A glutamate on one strand of the target, an SMI1/KNR4 family protein from Flavobacteriaceae, placed a negative charge in a site otherwise rich in prolines, glycines and hydrophobic side chains. A nanobody directed at this site was mutated in successive variants, each compared with its parent, the best design up to that point. All structures and binding effects described here came from computation rather than measurement.

Target sequence: MEHIRKIIFKLGQTELTKALKKKKDNNFDYKKYIISNNLKLSDEYIYLSNEYGYNQFNEDIVFKSLDKLPITGDDNLCPIGIIYGWGKGENSLQKNRKIFLDQIPENYFVFAEGLPGDQLCINQIDQKIYYWYHESLENEGLYLVANSLLDFFKSLHLNPNS

Starting nanobody: QVQLQESGGGLVQAGGSLRLSCAAAGRTFSLFVMGWFRQAPGKEREFVGTMLLKSGTTYYADSVKGRFIISRDNAKNTVYLQMNSLKPEDTAVYYCAAAEFNTFSARFMDYWGQGTQVTVSS

Here is the predicted structure of the unmutated complex.
């Protein structure tokens, strides 16, 4: 938990993250939602998702995926968009989970946007991070990005091509 | 308080080229990303491509990679979409969009233009 906070601060998102906390819906009972839907999320993720609400980066931030993604170039760097948070709006975790419920296997918990239509997910069985490519056929569109939430956040960096 | 205006749409033969322009007015210094979406009749609005204004980095949908190029005029608040090797399936209303933060989804864009029609005849 402390390491993920430090990584987010080092990326310069602290000021944007502070501004985005204003859009957090403090009235949403995320604990009830987790229990009611039998979600298997790590304590690290639950802490992160509750502390920051949704997050928008004010820098060109990329991650490097373990698997080659179909939409990346030779460096396999992919931008990250909004990290969803608990609440009611279009950027909420429960809204985006509902949107993709019948497209992404249920054990994958959607938590952030990739490139348009694509999603970043936590596999609730192994707690690893996957990229879902929305133009894939059936269950073939899930690519291993990182072996843990901590490893994923450690991989985030300023786009070297910016 | 940003206004976007597209121009440059029209009728073009398959294999041809067309350049769209999107002029931004107002508090344009607040913009982080500008890009293009399109909507064909009876279909949902689809991502075409974006430019991150700080770095100039561009991202494209697979269906247009290598054919479409997003650029901007450094002296103007204008972003362009150069469309080459046009196909009938590129026929759509093209929308300029912008956001004050990094996003790639239509649902999260802060500002939209009114759209310009592009028709590609076979």
């Amino acid at each position: 938990m402390e390491h993920i906070r430090k990584i987010i601060f080092k990326l310069g998102q602290t000021e944007l993250t502070k501004a985005l906390k204003k859009k957090k819906d403090n009235n949403f009972d995320y604990k009830k939602y987790i229990i009611s839907n039998n979600l298997k999320l790590s304590d690290e993720y639950i802490y992160l998702s509750n502390e920051y609400g949704y997050n928008q980066f004010n820098e060109d931030i990329v991650f490097k995926s373990l698997d080659k993604l179909p939409i990346t170039g030779d460096d396999n760097l992919c931008p990250i968009g909004i990290i969803y948070g608990w609440g009611k709006g279009e950027n909420s975790l429960q809204k985006n989970r509902k949107i993709f419920l019948d497209q992404i296997p249920e054990n994958y918990f959607v938590f952030a946007e990739g490139l348009p239509g694509d999603q970043l997910c936590i596999n609730q069985i192994d707690q690893k991070i996957y990229y879902w490519y929305h133009e894939s056929l059936e269950n073939e569109g899930l690519y291993l990005v990182a072996n843990s939430l901590l490893d994923f956040f450690k991989s985030l960096h300023l786009n070297p091509n910016s | 308080q940003v206004q976007l205006q597209e121009s440059g749409g029209g009728l073009v033969q398959a294999g041809g080229s067309l350049r769209l322009s999107c002029a931004a007015a107002g508090r344009t210094f607040s913009l982080f990303v500008m890009g293009w979406f399109r909507q064909a009749p009876g279909k949902e609005r689809e991502f075409v491509g974006t430019m991150l204004l700080k770095s100039g980095t561009t991202y494209y949908a697979d269906s247009v990679k290598g054919r479409f190029i997003i650029s901007r005029d450094n002296a103007k608040n204008t972003v362009y979409l150069q469309m080459n090797s046009l196909k009938p399936e590129d026929t759509a209303v093209y929308y300029c969009a912008a956001a004050e933060f990094n996003t790639f989804s239509a649902r999260f864009m802060d500002y939209w233009g009114q759209g310009t029609q592009v028709t590609v005849s076979s």

Residues are numbered sequentially along each chain, not by an antibody scheme. The glutamate, target E113, initially formed hydrogen bonds with T103 and S105 in the nanobody's CDR3, while CDR2 met the target loop carrying E59 and D60.

## Variant 1: F29→S + F101→K + N102→Q

In the nanobody, F29 of CDR1 had no stable target contact, and F101 of CDR3 rested against target Q56 and I82. Its neighbor N102 only grazed target F57, E59, I80, G81, I82 and E113.

Predicted affinity increased, and this variant became the parent. S29 remained unengaged, and K101 kept the old ring's partners. Q102 lay against target F57, paired with it backbone to backbone, and hydrogen-bonded to the backbones of target I61 and I80. Glutamine's extra reach probably helped, although the mutations were not tested separately.

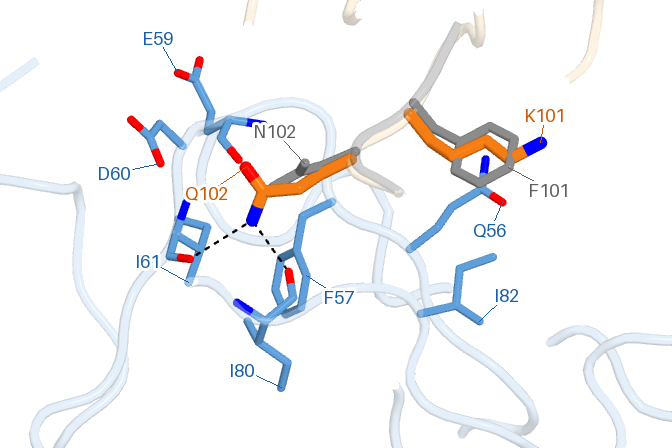
N102→Q and F101→K are shown with old side chains in gray, new ones in orange, and target residues including Q56, F57, I61 and I80 in blue. In every panel, a dashed line is a polar contact in that particular model; only those that persist from model to model count as bonds in the text.

## Variant 2: Y59→F + F104→I + F108→V

Nanobody Y59 and F104 both touched target P79 and L115, and F104 also reached P116. Nanobody F108 lay among target I82, Y84, E90, N91 and E113.

The combination was computed to be strongly unfavorable and was discarded. No reliable binding arrangement emerged. Smaller, branched side chains may have failed to cover the surfaces that the two CDR3 rings had occupied.

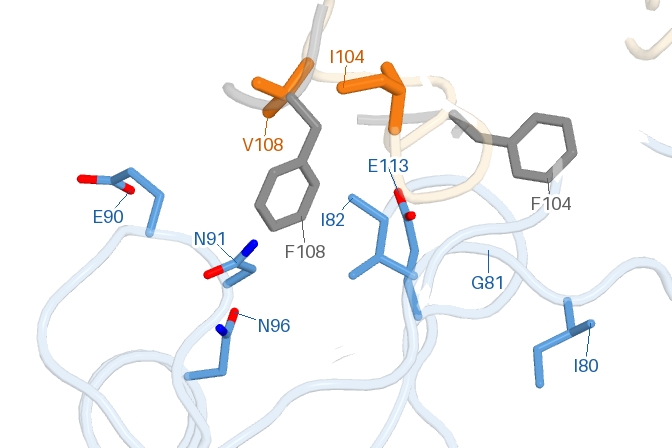
F104→I and F108→V are overlaid on the parent's pose near target I80, I82, N91 and E113.

## Variant 3: T57→S

T57 in CDR2 formed a hydrogen bond with target D60. With serine in its place, predicted affinity was essentially unchanged, and the parent was retained. S57 made the same bond, suggesting that threonine's methyl group contributed little.

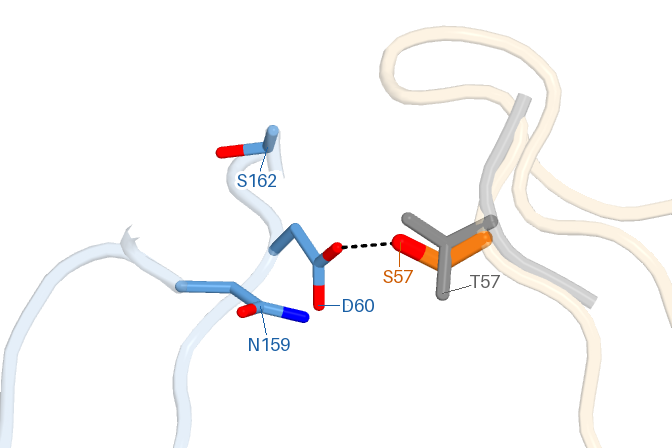
T57→S is shown beside target D60, N159 and S162.

## Variant 4: F104→S

The ring of nanobody F104 sat against target P79, L115 and P116, and the residue also made a backbone hydrogen bond with target E113.

Predicted affinity decreased sharply, so phenylalanine stayed. The variant could not be placed on the target with confidence. Serine could in principle preserve a backbone bond, making the loss of a broad nonpolar surface the likelier cause.

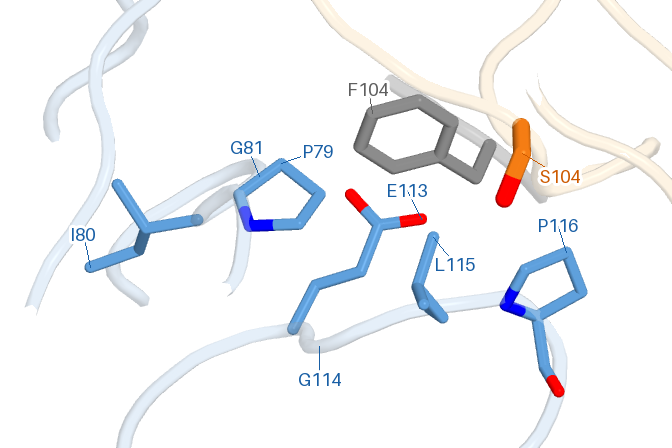
F104→S is overlaid on the parent's pose beside target P79, L115 and P116.

## Variant 5: Y59→F + F108→Y

One hydroxyl was removed from nanobody Y59, beside target P79 and L115. Another was added to nanobody F108, whose neighbors included target I82, Y84 and N91.

The pair was computed to be highly unfavorable and was dropped. There was no dependable model of the complex. The added hydroxyl may have lacked room, or the deleted one may have mattered, since Y59→F was also present in variant 2.

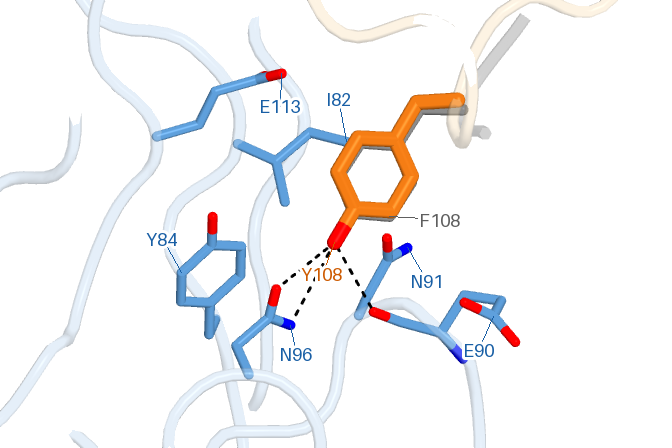
F108→Y is shown among target I82, Y84, E90, N91 and E113.

## Variant 6: T103→Y + S105→A

Both CDR3 residues hydrogen-bonded to target E113, and T103 also touched target I82.

A large decrease in predicted affinity left the parent in place. No convincing pose was found. Tyrosine may have been too bulky at position 103, while alanine at 105 removed a hydroxyl well suited to a carboxylate. Either could have been responsible.

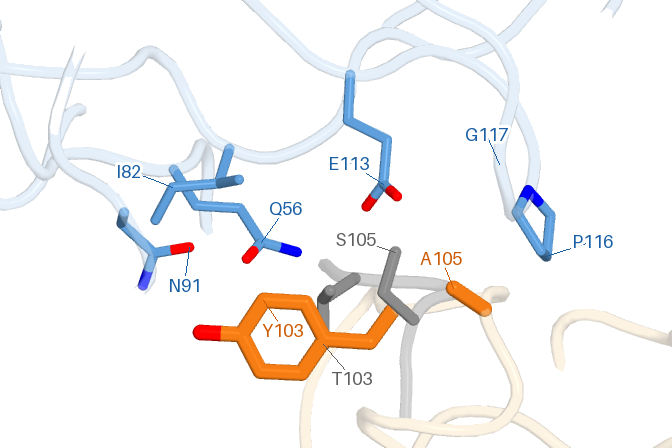
T103→Y and S105→A appear with target Q56, I82 and E113.

## Variant 7: L52→K + T57→K

Two lysines were introduced in CDR2, where L52 leaned on target D60 and T57 hydrogen-bonded to it.

Predicted affinity decreased greatly, and neither was kept. The nanobody's placement became uncertain. Although lysine complements aspartate in charge, these long, flexible chains may have fitted poorly where shorter ones already reached the target.

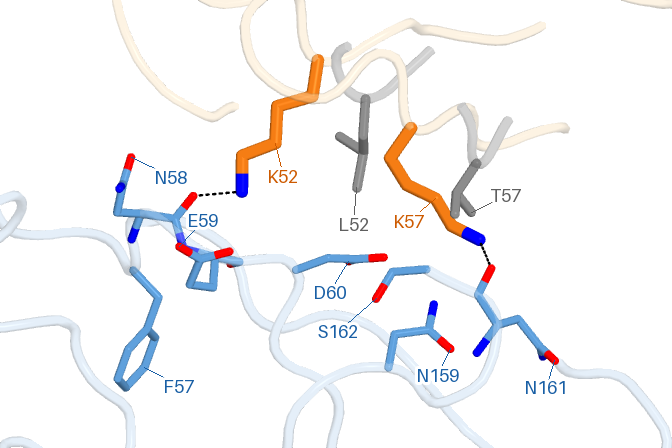
L52→K and T57→K are drawn near target E59, D60 and N159.

## Variant 8: L52→F

Nanobody L52, in contact with target D60, was exchanged for a larger hydrophobic residue. The mutation was computed to be strongly unfavorable, and leucine remained.

F52 touched both D60 and P79 of the target. However, nanobody Q102 lost its packing against target F57, and nanobody F104 lost its backbone hydrogen bond with target E113. The ring apparently gained local contact at the cost of seating CDR3 less well.

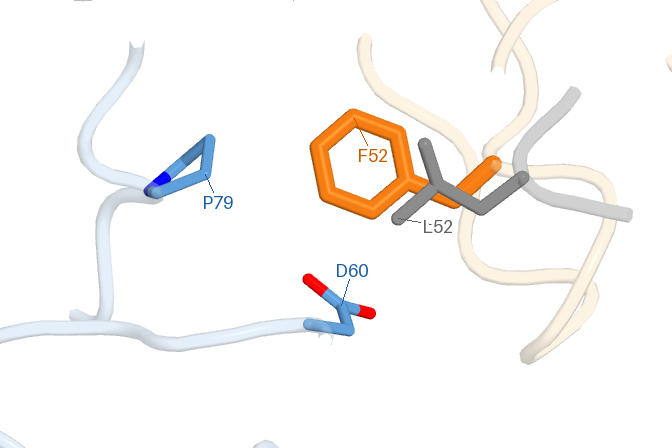
L52→F is shown with target D60 and P79.

## Variant 9: F32→Y + S55→Y + F104→Y

Tyrosine replaced three nanobody residues: F32 in CDR1, beside target N58 and E59; S55 in CDR2, beside target S162; and F104, on the target's P79, L115 and P116 patch.

Predicted affinity decreased steeply, and the parent stood. Without a trustworthy complex, the cause remained open. A hydroxyl on the nonpolar patch and crowding at position 55 were both plausible.

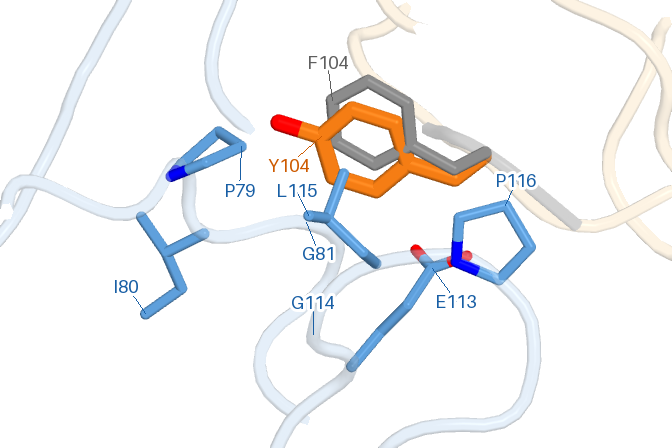
F104→Y is superimposed on the parent's pose near target P79, G81, L115 and P116.

## Variant 10: L52→N + S55→R + R107→N

Nanobody L52 and S55 touched target D60 and S162, respectively. In CDR3, R107 formed a salt bridge with target E90 and a hydrogen bond with N96.

This set was computed to be very unfavorable and was not carried forward. It yielded no well-defined pose. Short, neutral asparagine could not reproduce the salt bridge, though the CDR2 mutations may also have contributed.

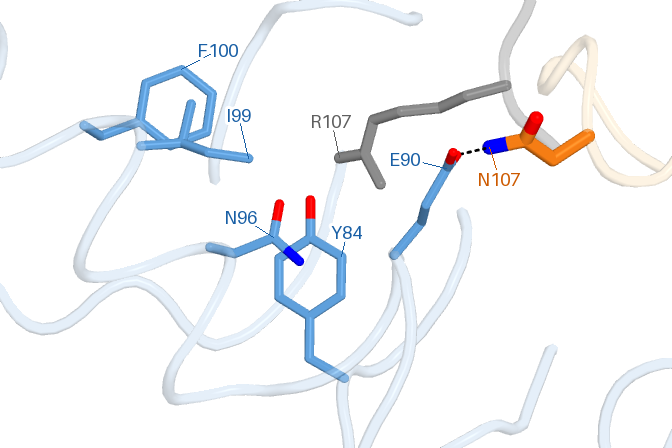
R107→N appears beside target E90, N96 and I99.

## Variant 11: F32→I + T103→A

Nanobody F32 lay against target N58 and E59, while nanobody T103 touched target I82 and hydrogen-bonded to E113.

Predicted affinity increased, and both mutations entered the parent. I32 kept only the N58 contact, and A103 only the I82 contact. Elsewhere, nanobody K54 gained a hydrogen bond to the backbone of target N58, nanobody Q102 settled against target D60, and nanobody T57 switched its hydrogen bond from target D60 to N159.

The smaller side chains may have let the loops settle more comfortably, though neither could be credited alone. The hydroxyl at 103 was evidently dispensable here, pointing to bulk or the loss of S105 as the trouble in variant 6.

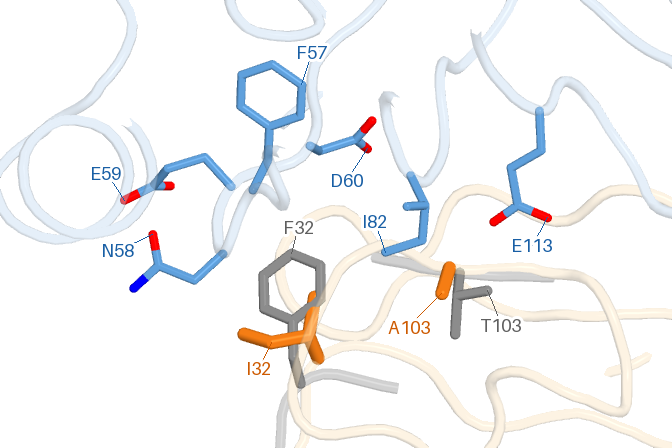
F32→I and T103→A are shown with target N58, E59, I82 and E113.

## Variant 12: Q102→W + F104→Y + R107→T

Within CDR3, Q102 bonded to the target backbone at F57, I61 and I80, and F104 covered target P79, G81, L115 and P116. Nanobody R107 engaged target E90, N96 and now I99.

The mutations were computed to be highly unfavorable and were set aside. No reliable complex was obtained. Each plausibly disturbed a different interaction: the amide's hydrogen bonds, the ring's nonpolar fit or the salt bridge.

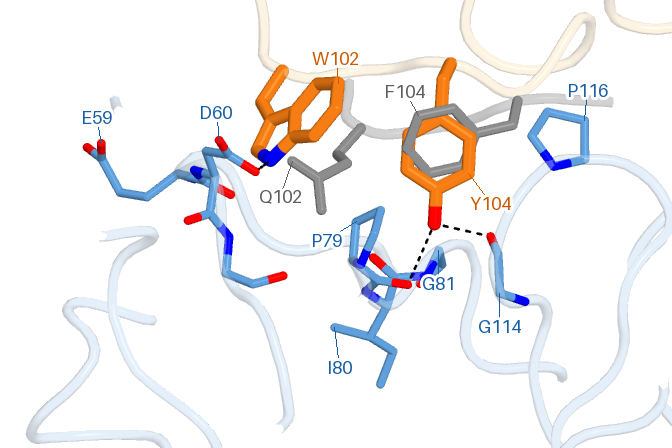
Q102→W and F104→Y are drawn among target I61, P79, I80 and P116.

## Variant 13: L52→I + Q102→E + R107→Y

Nanobody L52 touched target D60, Q102 bonded to the target backbone, and R107 paired with target E90.

Predicted affinity decreased markedly, so the parent was kept. The nanobody adopted a different pose, in which I52 had no lasting contact, E102 formed a salt bridge with target K31, and Y107 met target K40 and Q127. Glutamate cannot donate hydrogen bonds as glutamine's amide does, which, with the loss of arginine, may have undermined the original pose.

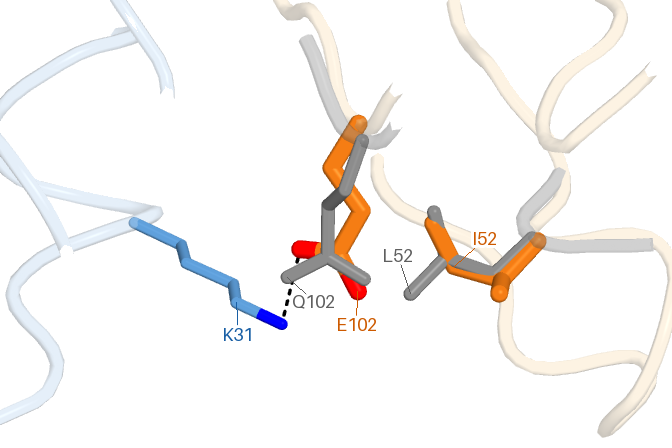
Q102→E and L52→I are shown with target K31, with the parent laid onto the variant's pose.

## Variant 14: I32→T + S55→E + R107→G

Nanobody I32 contacted target N58, and nanobody S55 now hydrogen-bonded to target D60 while touching S162. Nanobody R107 still reached target E90, N96 and I99.

Computed to be strongly unfavorable, this variant was abandoned. Its binding geometry was unresolved. Glutamate may have been repelled by target D60, while glycine removed the salt bridge and could have loosened CDR3.

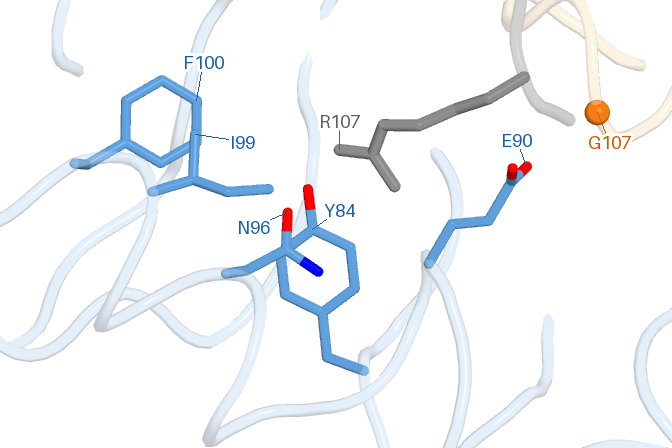
R107→G is shown near target E90, N96 and I99.

## Variant 15: T57→D

In the parent, T57 of CDR2 hydrogen-bonded to target N159. Aspartate increased predicted affinity and was adopted.

D57 bonded to both N159 and N161 of the target. Nanobody S55 also gained contact with target N161, and framework D62 gained a backbone hydrogen bond with target E135. A carboxylate, with two accepting oxygens, probably suited the pair of asparagines better than a single hydroxyl did.

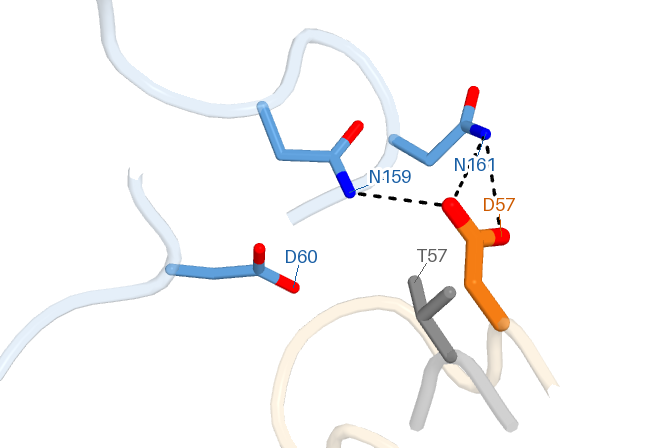
T57→D is shown beside target D60, N159 and N161.

## What the predictions favored

Variant 15 was the best design overall. It carried F29→S + F32→I + T57→D + F101→K + N102→Q + T103→A, with a confidently modelled interface and a large increase in predicted affinity over the start.

Final nanobody: QVQLQESGGGLVQAGGSLRLSCAAAGRTSSLIVMGWFRQAPGKEREFVGTMLLKSGDTYYADSVKGRFIISRDNAKNTVYLQMNSLKPEDTAVYYCAAAEKQAFSARFMDYWGQGTQVTVSS

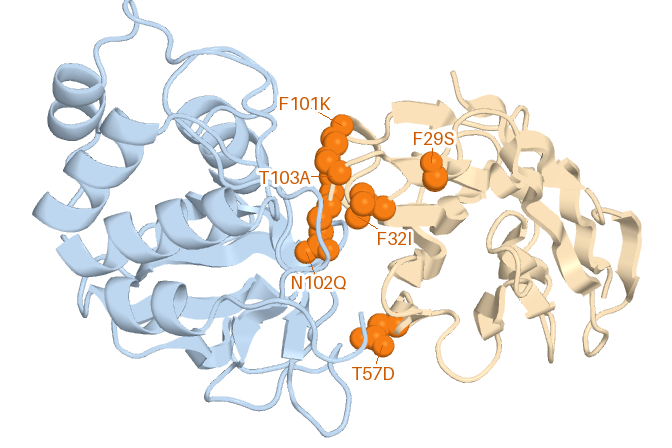
The final complex is shown with the target in pale blue, the nanobody in pale orange, and side chains that differ from the start as orange spheres.

The predictions favored an interface carried by CDR3. The clearest case was phenylalanine at 104 over target P79, L115 and P116, where serine alone was very costly. The best design also had glutamine at 102 for the target backbone, a small residue at 103, serine at 105 for target E113, arginine at 107 for target E90, and phenylalanine at 108 against target I82 and Y84. These preferences were less certain because those positions changed only in combination.

Around this core, the predictions favored leucine at nanobody position 52 and aspartate at 57, facing the target's C-terminal asparagines. Isoleucine at 32, serine at 55 and tyrosine at 59 had support only from combined mutations. The models argued against adding bulk or charge at 52 and 55 beside target D60, shrinking or hydroxylating the rings at 104 and 108, and giving up the amide at 102 or the arginine at 107.